Scientist: The target is a DUF2268 domain-containing protein from Alphaproteobacteria: MDWQVHWLEAEGDLAPWRERIAAEIEVARTAVAGVLPPFRLDILVERVTGAVIPEVGTTGRAYRPSLCGLTVDPLNPNFAASLDTGDIRRTIAHEVHHCRRFAGPGYGRTLGEAIVSEGLAGQFAGTLFKAPPEPWECALDDTALRTHLPSAAELRAPNHDHAGWFFGAGGRHPRWLGYTLGYRIVGDWLAANPEPDGDTWVNVPAEAVLAASPWSAAA

The starting binder is a nanobody, numbered sequentially: QVQLQESGGGLVQAGSSLRLACAATGSTVSGFYMGWYRQAPGKQRGMVAIIDPGGTTTYADSVKGRFTISRDNAKNTVYLQMNSLKPEDTATYYCHALDLYLALSGSDDYQYWGQGTQVTVSS

Modelled complex:
Amino acid sequence: MDWQVHWLEAEGDLAPWRERIAAEIEVARTAVAGVLPPFRLDILVERVTGAVIPEVGTTGRAYRPSLCGLTVDPLNPNFAASLDTGDIRRTIAHEVHHCRRFAGPGYGRTLGEAIVSEGLAGQFAGTLFKAPPEPWECALDDTALRTHLPSAAELRAPNHDHAGWFFGAGGRHPRWLGYTLGYRIVGDWLAANPEPDGDTWVNVPAEAVLAASPWSAAA
Amino acid sequence: QVQLQESGGGLVQAGSSLRLACAATGSTVSGFYMGWYRQAPGKQRGMVAIIDPGGTTTYADSVKGRFTISRDNAKNTVYLQMNSLKPEDTATYYCHALDLYLALSGSDDYQYWGQGTQVTVSS
């Protein structure tokens, strides 16, 4: 499993953290290699002040089947704790899941498909590292989730308002709703389908995952 | 394009209060993470306070209990109330806007900075 890290330091020096970040990526590579068949991956790492999830001081992106990125802000007050608690290994595992799903069924075009893709990536990372949910994966309690559940028609909507459903843009939905809901829905699917193999983790159809959870039926 | 303009900085005595304002133009920022960062001479720019689109706030440890960030989406404006000011709060304060969705989708136009306003706290 050949992963290559590319350090984009023209606008921000990463030297003080490079060794630790590389070690976290290697932990993720080793964990993923235990579940998924071999694949090549390019990983872009850069330092950009403010361009991170403020609660953790990092952010990840999956660009295509063989390319993902990690942005860090080492002066964010949460970054040091995030590095010490394995945020980078989990972020990389999350984005790698997206990369592999891009090569298979795709991220998805409907709200339901996007919710499943984020839930699979989050549960995959959490399962690999036996980690509790990320802040965005448990941002809403059951009452808030029930209040804001998408309808069946909304789940099927193509070109959904992703910024609204996942980040709370426009004020119509609570922030992190899509992430918390996806985590719950995929959690129900895992309860019914314990210990999926690597092909199942990556390639399970979104409709099968949705069907396994009462949270997806506008219940 | 979002443009951010800070105001309300100045020279004050230790223990005083100041209120910074950041007016946004060019686009509505109600869906953005809004924040205040500061940079003292010889230091790198660091987070002071962030408020998300839903009103949840995050503060640096050094300002908790003394500073309050708030937003007024009708005025497209973000505020920083700074109470019990200390000499170590002396810095240039910058307003910051982050469109996290655009950042995650690969856009180059996902964050914006103001030009900064100076806060100087004398002992």
């Amino acid at each position: 499993m050949d992963w290559q890290v590319h350090w984009l330091e023209a606008e921000g020096d990463l030297a003080p953290w490079r060794e630790r970040i590389a070690a976290e990526i290697e932990v993720a590579r080793t964990a993923v290699a235990g579940v998924l068949p071999p694949f090549r991956l390019d990983i872009l790492v850069e330092r950009v002040t403010g361009a991170v999830i403020p609660e953790v001081g990092t952010t990840g992106r999956a660009y295509r089947p063989s390319l993902c990125g990690l942005t860090v802000d080492p002066l964010n007050p949460n970054f040091a704790a995030s590095l010490d608690t394995g945020d980078i290994r989990r972020t990389i595992a999350h984005e790698v899941h997206h990369c592999r799903r891009f090569a298979g069924p795709g991220y998805g075009r409907t709200l339901g498909e996007a919710i499943v893709s984020e839930g699979l990536a989050g549960q995959f990372a959490g399962t690999l590292f036996k980690a509790p949910p990320e802040p965005w994966e448990c941002a809403l309690d059951d009452t808030a989730l029930r209040t804001h559940l998408p309808s069946a028609a909304e789940l099927r909507a193509p070109n959904h308002d992703h910024a609204g459903w996942f980040f709370g843009a426009g004020g119509r939905h609570p922030r992190w709703l899509g992430y918390t809901l996806g985590y719950r829905i995929v959690g129900d699917w895992l309860a019914a389908n314990p210990e999926p193999d690597g092909d199942t983790w990556v390639n399970v159809p979104a409709e099968a995952v949705l069907a396994a959870s009462p949270w997806s039926a506008a219940a | 394009q979002v443009q951010l303009q800070e105001s309300g900085g100045g020279l004050v005595q230790a223990g005083s209060s100041l209120r910074l304002a950041c007016a946004a133009t060019g686009s509505t920022v109600s869906g953005f993470y809004m924040g205040w960062y500061r940079q003292a001479p010889g230091k790198q720019r660091g987070m002071v306070a962030i408020i998300d689109p839903g009103g949840t706030t995050t503060y640096a440890d050094s300002v908790k209990g003394r500073f309050t960030i708030s937003r007024d989406n009708a005025k497209n404006t973000v505020y920083l109330q700074m109470n019990s000011l200390k000499p170590e709060d002396t810095a240039t304060y910058y307003c910051h806007a982050l469109d996290l969705y655009l950042a995650l989708s690969g856009s180059d136009d996902y964050q914006y900075w103001g030009q900064g306003t100076q806060v100087t706290v004398s002992s």

Where do they meet?

Colleague: The site spans the target's Thr49 to Glu55 loop, strand residues including Thr59 and Arg61, helical His162, Ala163 and Phe167, and a loop bearing Arg175. All structures and outcomes here come from computation, with nothing measured. Each step compares a variant with the parent, the best design so far.

Scientist: What do p.Tyr33His and p.Gly106Lys together do to the interaction?

Colleague: They are predicted to loosen it, so the parent stays. In CDR1, Tyr33 lies against target Pro54 and hydrogen-bonds to Arg175, while CDR3's Gly106 grazes target Arg61. The variant cannot be placed reliably, so its contacts can't tell us which swap hurts.

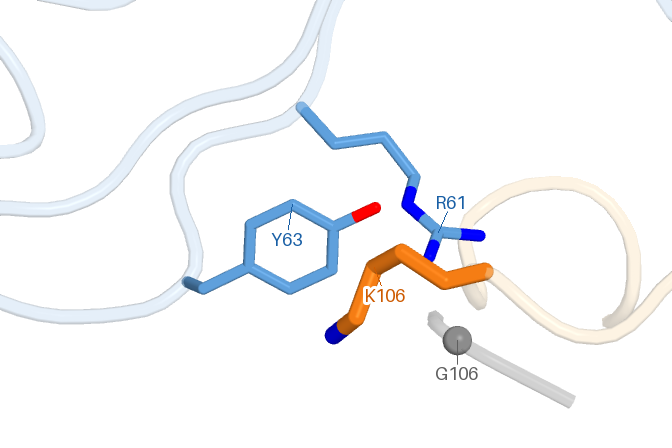
Close-up of p.Gly106Lys overlaid on the parent's pose, with the old side chain gray, the new one orange, and target Arg61 and Tyr63 blue. In every panel, a dashed line is a polar contact in that particular model; some don't hold up in repeat predictions, and the text doesn't count them.

Scientist: How do p.Tyr101Glu and p.Ala103Leu, both in CDR3, affect the favourability of binding?

Colleague: It rises sharply in the prediction, making this the parent. Glu101 gives up tyrosine's contacts with target His162 and Ala163, keeps Phe167, reaches Ala169 and forms a salt bridge with Arg175. Position 103 trades a backbone hydrogen bond to target Arg61 for nonpolar contact with Ala51 and Val52. Either swap could be responsible.

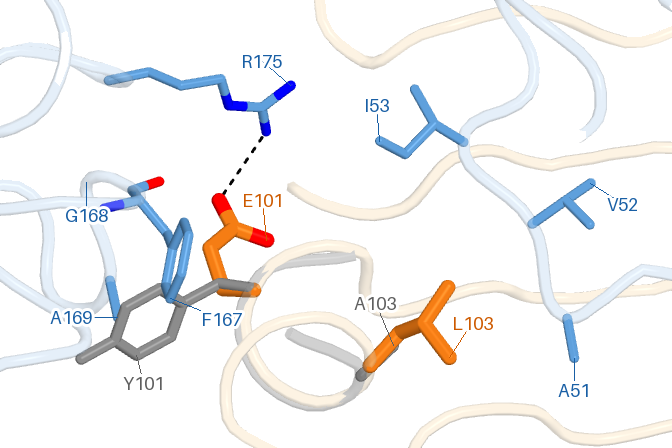
Close-up of p.Tyr101Glu and p.Ala103Leu, the old binder overlaid on the new pose, with target Ala51, Val52, Phe167 and Arg175.

Scientist: I only have budget for improvements. Does p.Thr57Pro with p.Glu101Tyr qualify?

Colleague: It does; predicted binding goes up, and both carry forward. Tyr101 regains target His162 and Ala163 at the cost of the salt bridge, while binder Pro53 now meets target Arg175. Position 57 in CDR2 has no lasting contact either way. The credit can't be divided, but Glu101 is dispensable, which hints that Leu103 drives the earlier gain.

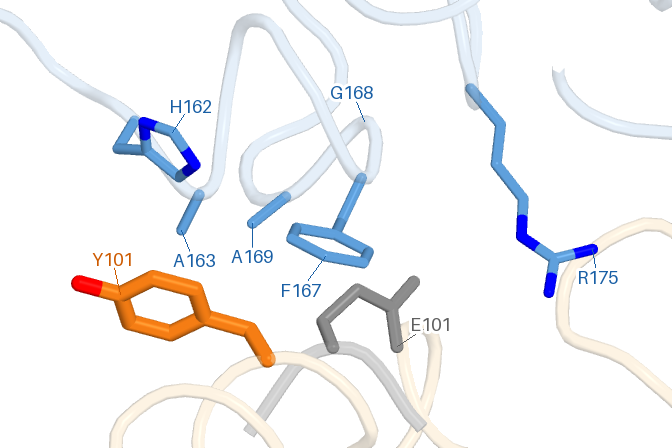
Close-up of p.Glu101Tyr with target His162, Ala163, Phe167 and Arg175.

Scientist: True or false: p.Pro53Leu with p.Gly106Lys would favor binding.

Colleague: False; the pair is predicted to disfavor it strongly and is dropped. The parent's Pro53, in CDR2, rests on target Arg175, and Gly106 skims Arg61. Again no trustworthy pose emerges. Lys106 is common to both such variants and might be repelled by that arginine, but it is never tried alone.

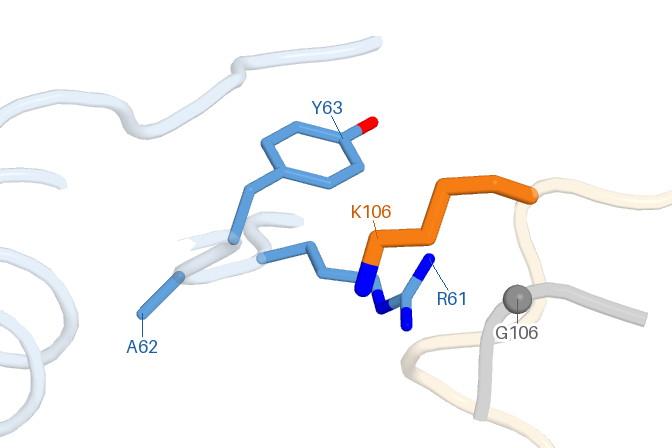
Close-up of p.Gly106Lys overlaid on the parent's pose, with target Arg61, Ala62 and Tyr63.

Scientist: Would p.Leu104Phe be worth keeping?

Colleague: No, predicted binding declines steeply. Leu104 in CDR3 sits against target Phe167, and with phenylalanine the binder's placement becomes uncertain. Perhaps a broad, rigid ring cannot fit where a more flexible chain does.

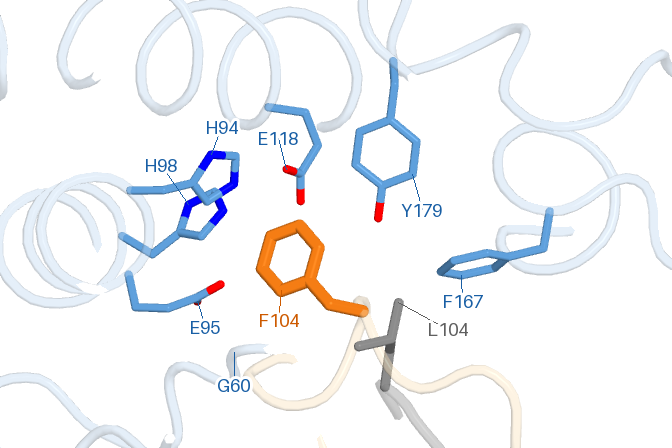
Close-up of p.Leu104Phe with target Gly60, Glu95, Phe167 and Tyr179.

Scientist: Does a variant with p.Tyr101Trp and p.Leu103Ile gain or lose affinity?

Colleague: It loses a great deal of computed affinity, so we keep the parent. Trp101 touches the same target residues as tyrosine. Leu103 covers target Ala51, Val52 and Thr59, whereas Ile103 keeps only Ala51 and adds a backbone hydrogen bond to Arg61. Branching nearer the backbone may spoil the fit, though tryptophan's bulk could also contribute.

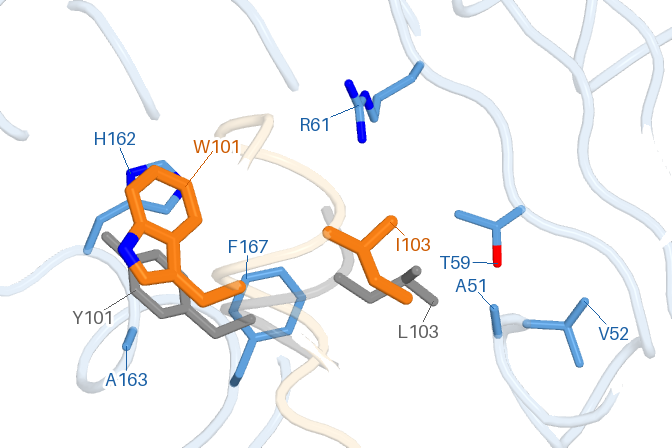
Close-up of p.Leu103Ile and p.Tyr101Trp with target Ala51, Val52, Thr59, Arg61 and Phe167.

Scientist: What does p.Thr58Ile do to the interaction?

Colleague: It tightens the modelled interaction and joins the parent. Thr58 in CDR2 only brushes target Pro77 and Asn78, while Ile58 settles against Pro54 and Glu55. Replacing a hydroxyl with more hydrocarbon probably helps bury that part of the target loop.

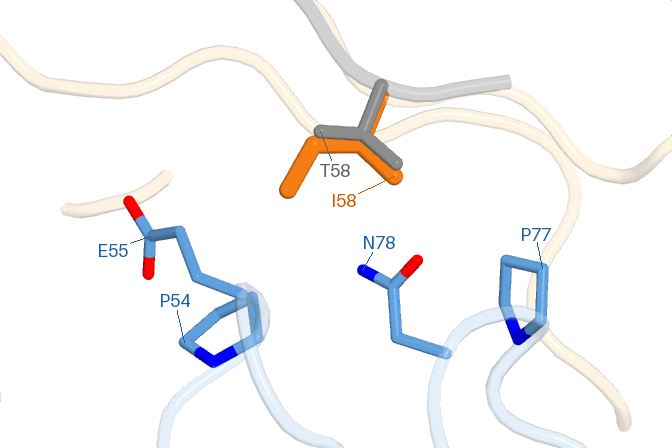
Close-up of p.Thr58Ile with target Pro54, Glu55, Pro77 and Asn78.

Scientist: How does favourability respond to p.Leu98Asn?

Colleague: It is predicted to fall a long way, so Leu98 stays. This CDR3 leucine leans on target Pro54. Asparagine instead hydrogen-bonds to the target backbone at Gly50 and Val52. Such bonds must repay the cost of shedding water, and apparently they don't replace the nonpolar contact.

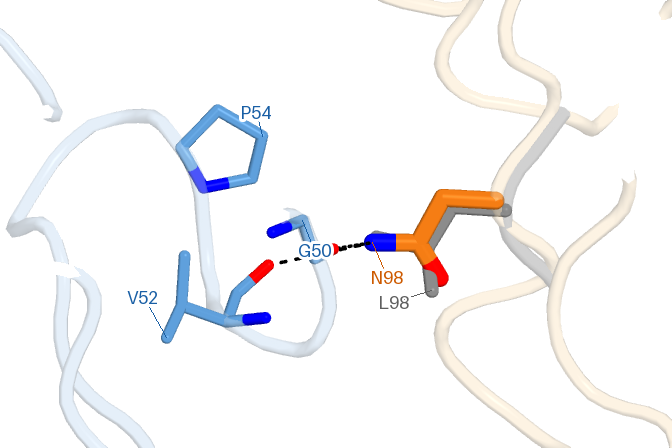
Close-up of p.Leu98Asn with target Gly50, Val52 and Pro54.

Scientist: Does p.Leu100Tyr earn a place in my budget?

Colleague: It doesn't; expected binding goes down. Leu100 in CDR3 nestles among target Ile53, Phe167 and Trp176. Tyrosine loses Trp176 and gains a hydrogen bond to Thr59. Binder Leu98 also slips off target Pro54, and Leu103 off Val52, suggesting that the ring disturbs its neighbours.

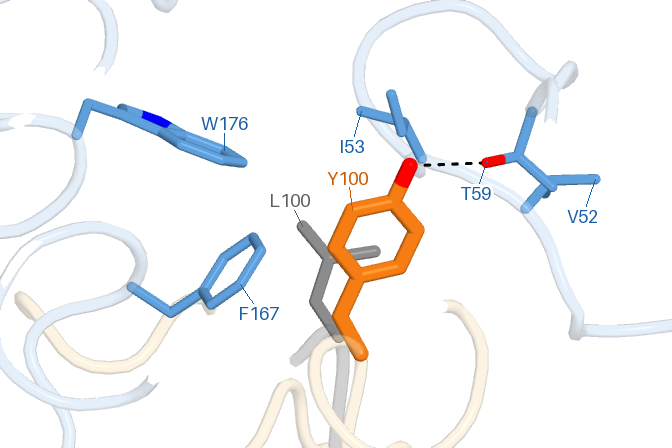
Close-up of p.Leu100Tyr with target Ile53, Thr59, Phe167 and Trp176.

Scientist: True or false: p.Tyr33Phe with p.Asp52Ala would favor binding.

Colleague: False; the prediction is much weaker binding, and neither is kept. Phe33 still contacts target Pro54 and Glu55 but lacks the hydroxyl that bonds to Glu55 and Arg175. In CDR2, Ala52 loses aspartate's salt bridge to target Arg175. Removing a negative charge near target Glu55 seems not to compensate, though the two losses can't be separated.

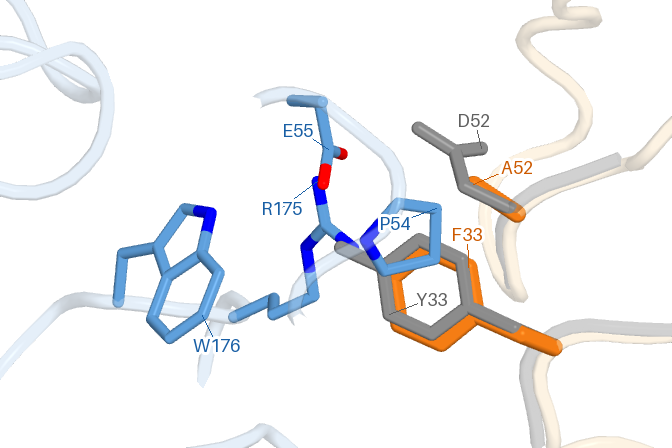
Close-up of p.Tyr33Phe and p.Asp52Ala with target Pro54, Glu55 and Arg175.

Scientist: If p.Ile50Pro were adopted, would it be worth keeping?

Colleague: No, modelled binding drops heavily. Ile50 in CDR2 presses on target Pro54, while proline holds no stable contact. The binder shifts, and its Leu103 leaves target Val52. Proline may both shorten the reach and distort the backbone.

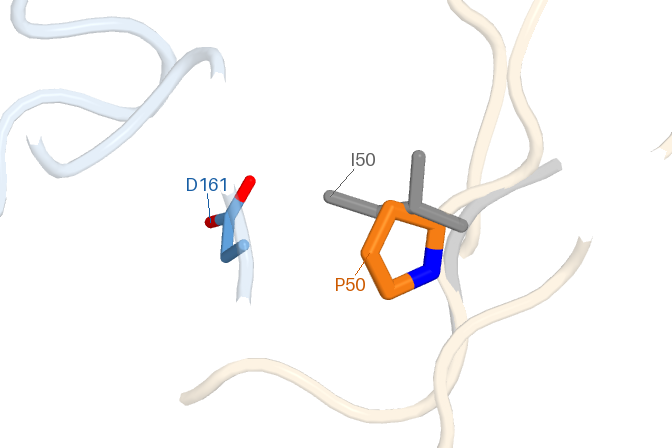
Close-up of p.Ile50Pro, the old binder overlaid on the new pose, with target Asp161.

Scientist: Is affinity gained or lost with p.Tyr101Phe and p.Leu104Arg?

Colleague: Neither; predicted affinity is roughly conserved, and the parent stands. Phe101 retains target His162, Ala163 and Phe167. Arg104 still touches target Phe167, adding a salt bridge to Glu95 and hydrogen bonds to Thr59 and the Gly60 backbone. Burying a charge may offset those gains, or the swaps may cancel. Length alone seems no obstacle at 104.

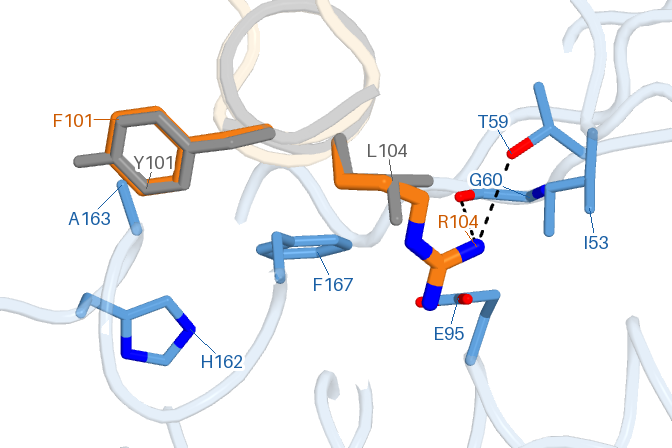
Close-up of p.Leu104Arg and p.Tyr101Phe with target Thr59, Gly60, Glu95, His162 and Phe167.

Scientist: Tell me what p.Leu103Tyr does to the interaction.

Colleague: It loosens the computed interaction considerably and is set aside. Tyrosine keeps target Ala51, Thr59 and the backbone bond to Arg61 that this parent has, and hydrogen-bonds to Thr71. But it loses target Val52, and binder Leu98 loses target Pro54. Ile103 also misses Val52, so leucine's particular shape probably matters.

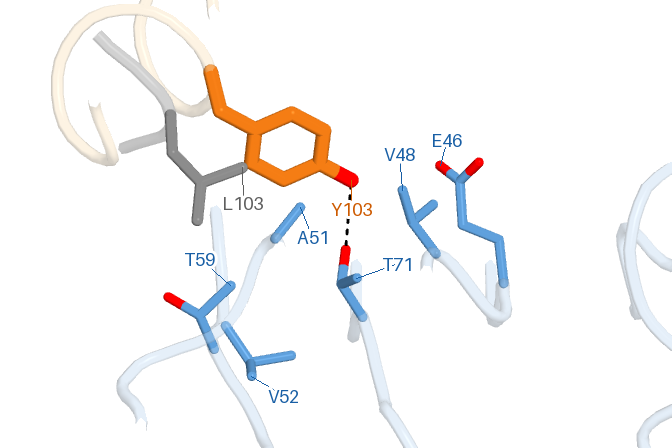
Close-up of p.Leu103Tyr with target Ala51, Val52, Thr59 and Thr71.

Scientist: How is favourability affected by p.Asp52Tyr with p.Leu98Phe?

Colleague: It goes far down in the prediction, leaving the parent unchanged. Tyr52 abandons the salt bridge with target Arg175 for contact with Pro54 and Glu55, including a hydrogen bond to Glu55's backbone. Phe98 moves from target Pro54 to Ala51 and Val52. Binder Ile58 and Leu103 lose contacts too, so crowding is plausible, but neither swap is isolated.

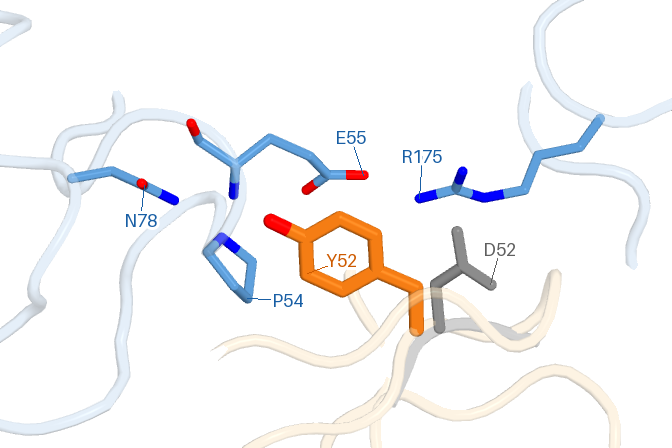
Close-up of p.Asp52Tyr with target Pro54, Glu55, Asn78 and Arg175.

Scientist: Which design comes out best?

Colleague: The one carrying p.Thr57Pro, p.Thr58Ile and p.Ala103Leu, predicted to bind far better than the start, with a confidently modelled interface: QVQLQESGGGLVQAGSSLRLACAATGSTVSGFYMGWYRQAPGKQRGMVAIIDPGGTPIYADSVKGRFTISRDNAKNTVYLQMNSLKPEDTATYYCHALDLYLLLSGSDDYQYWGQGTQVTVSS

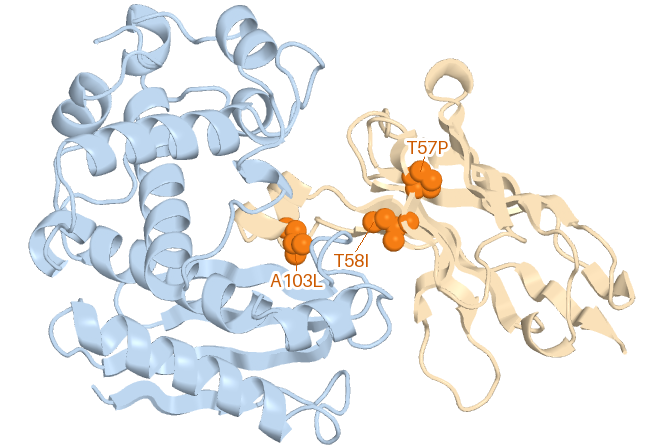
The whole final complex, with the target pale blue, the binder pale orange, and side chains that differ from the start as orange spheres.

Scientist: So what does this target want from a binder?

Colleague: The predictions favor aliphatic side chains fitted around the target's loop: binder Ile50, Ile58 and Leu98 on Pro54, and Leu103 on Ala51 and Val52. Around target Phe167 they favor binder Leu100, Leu104 and a ring at 101, although Phe101 with Arg104 does about as well. They also favor retaining binder Tyr33 and Asp52 as polar partners for target Arg175, though these are only changed in pairs of swaps.

They disfavor tyrosine at binder positions 100 and 103, phenylalanine at 104, asparagine at 98 and proline at 50, with Lys106 suspect but unproven. Above all, they discourage trading close nonpolar contact for extra hydrogen bonds.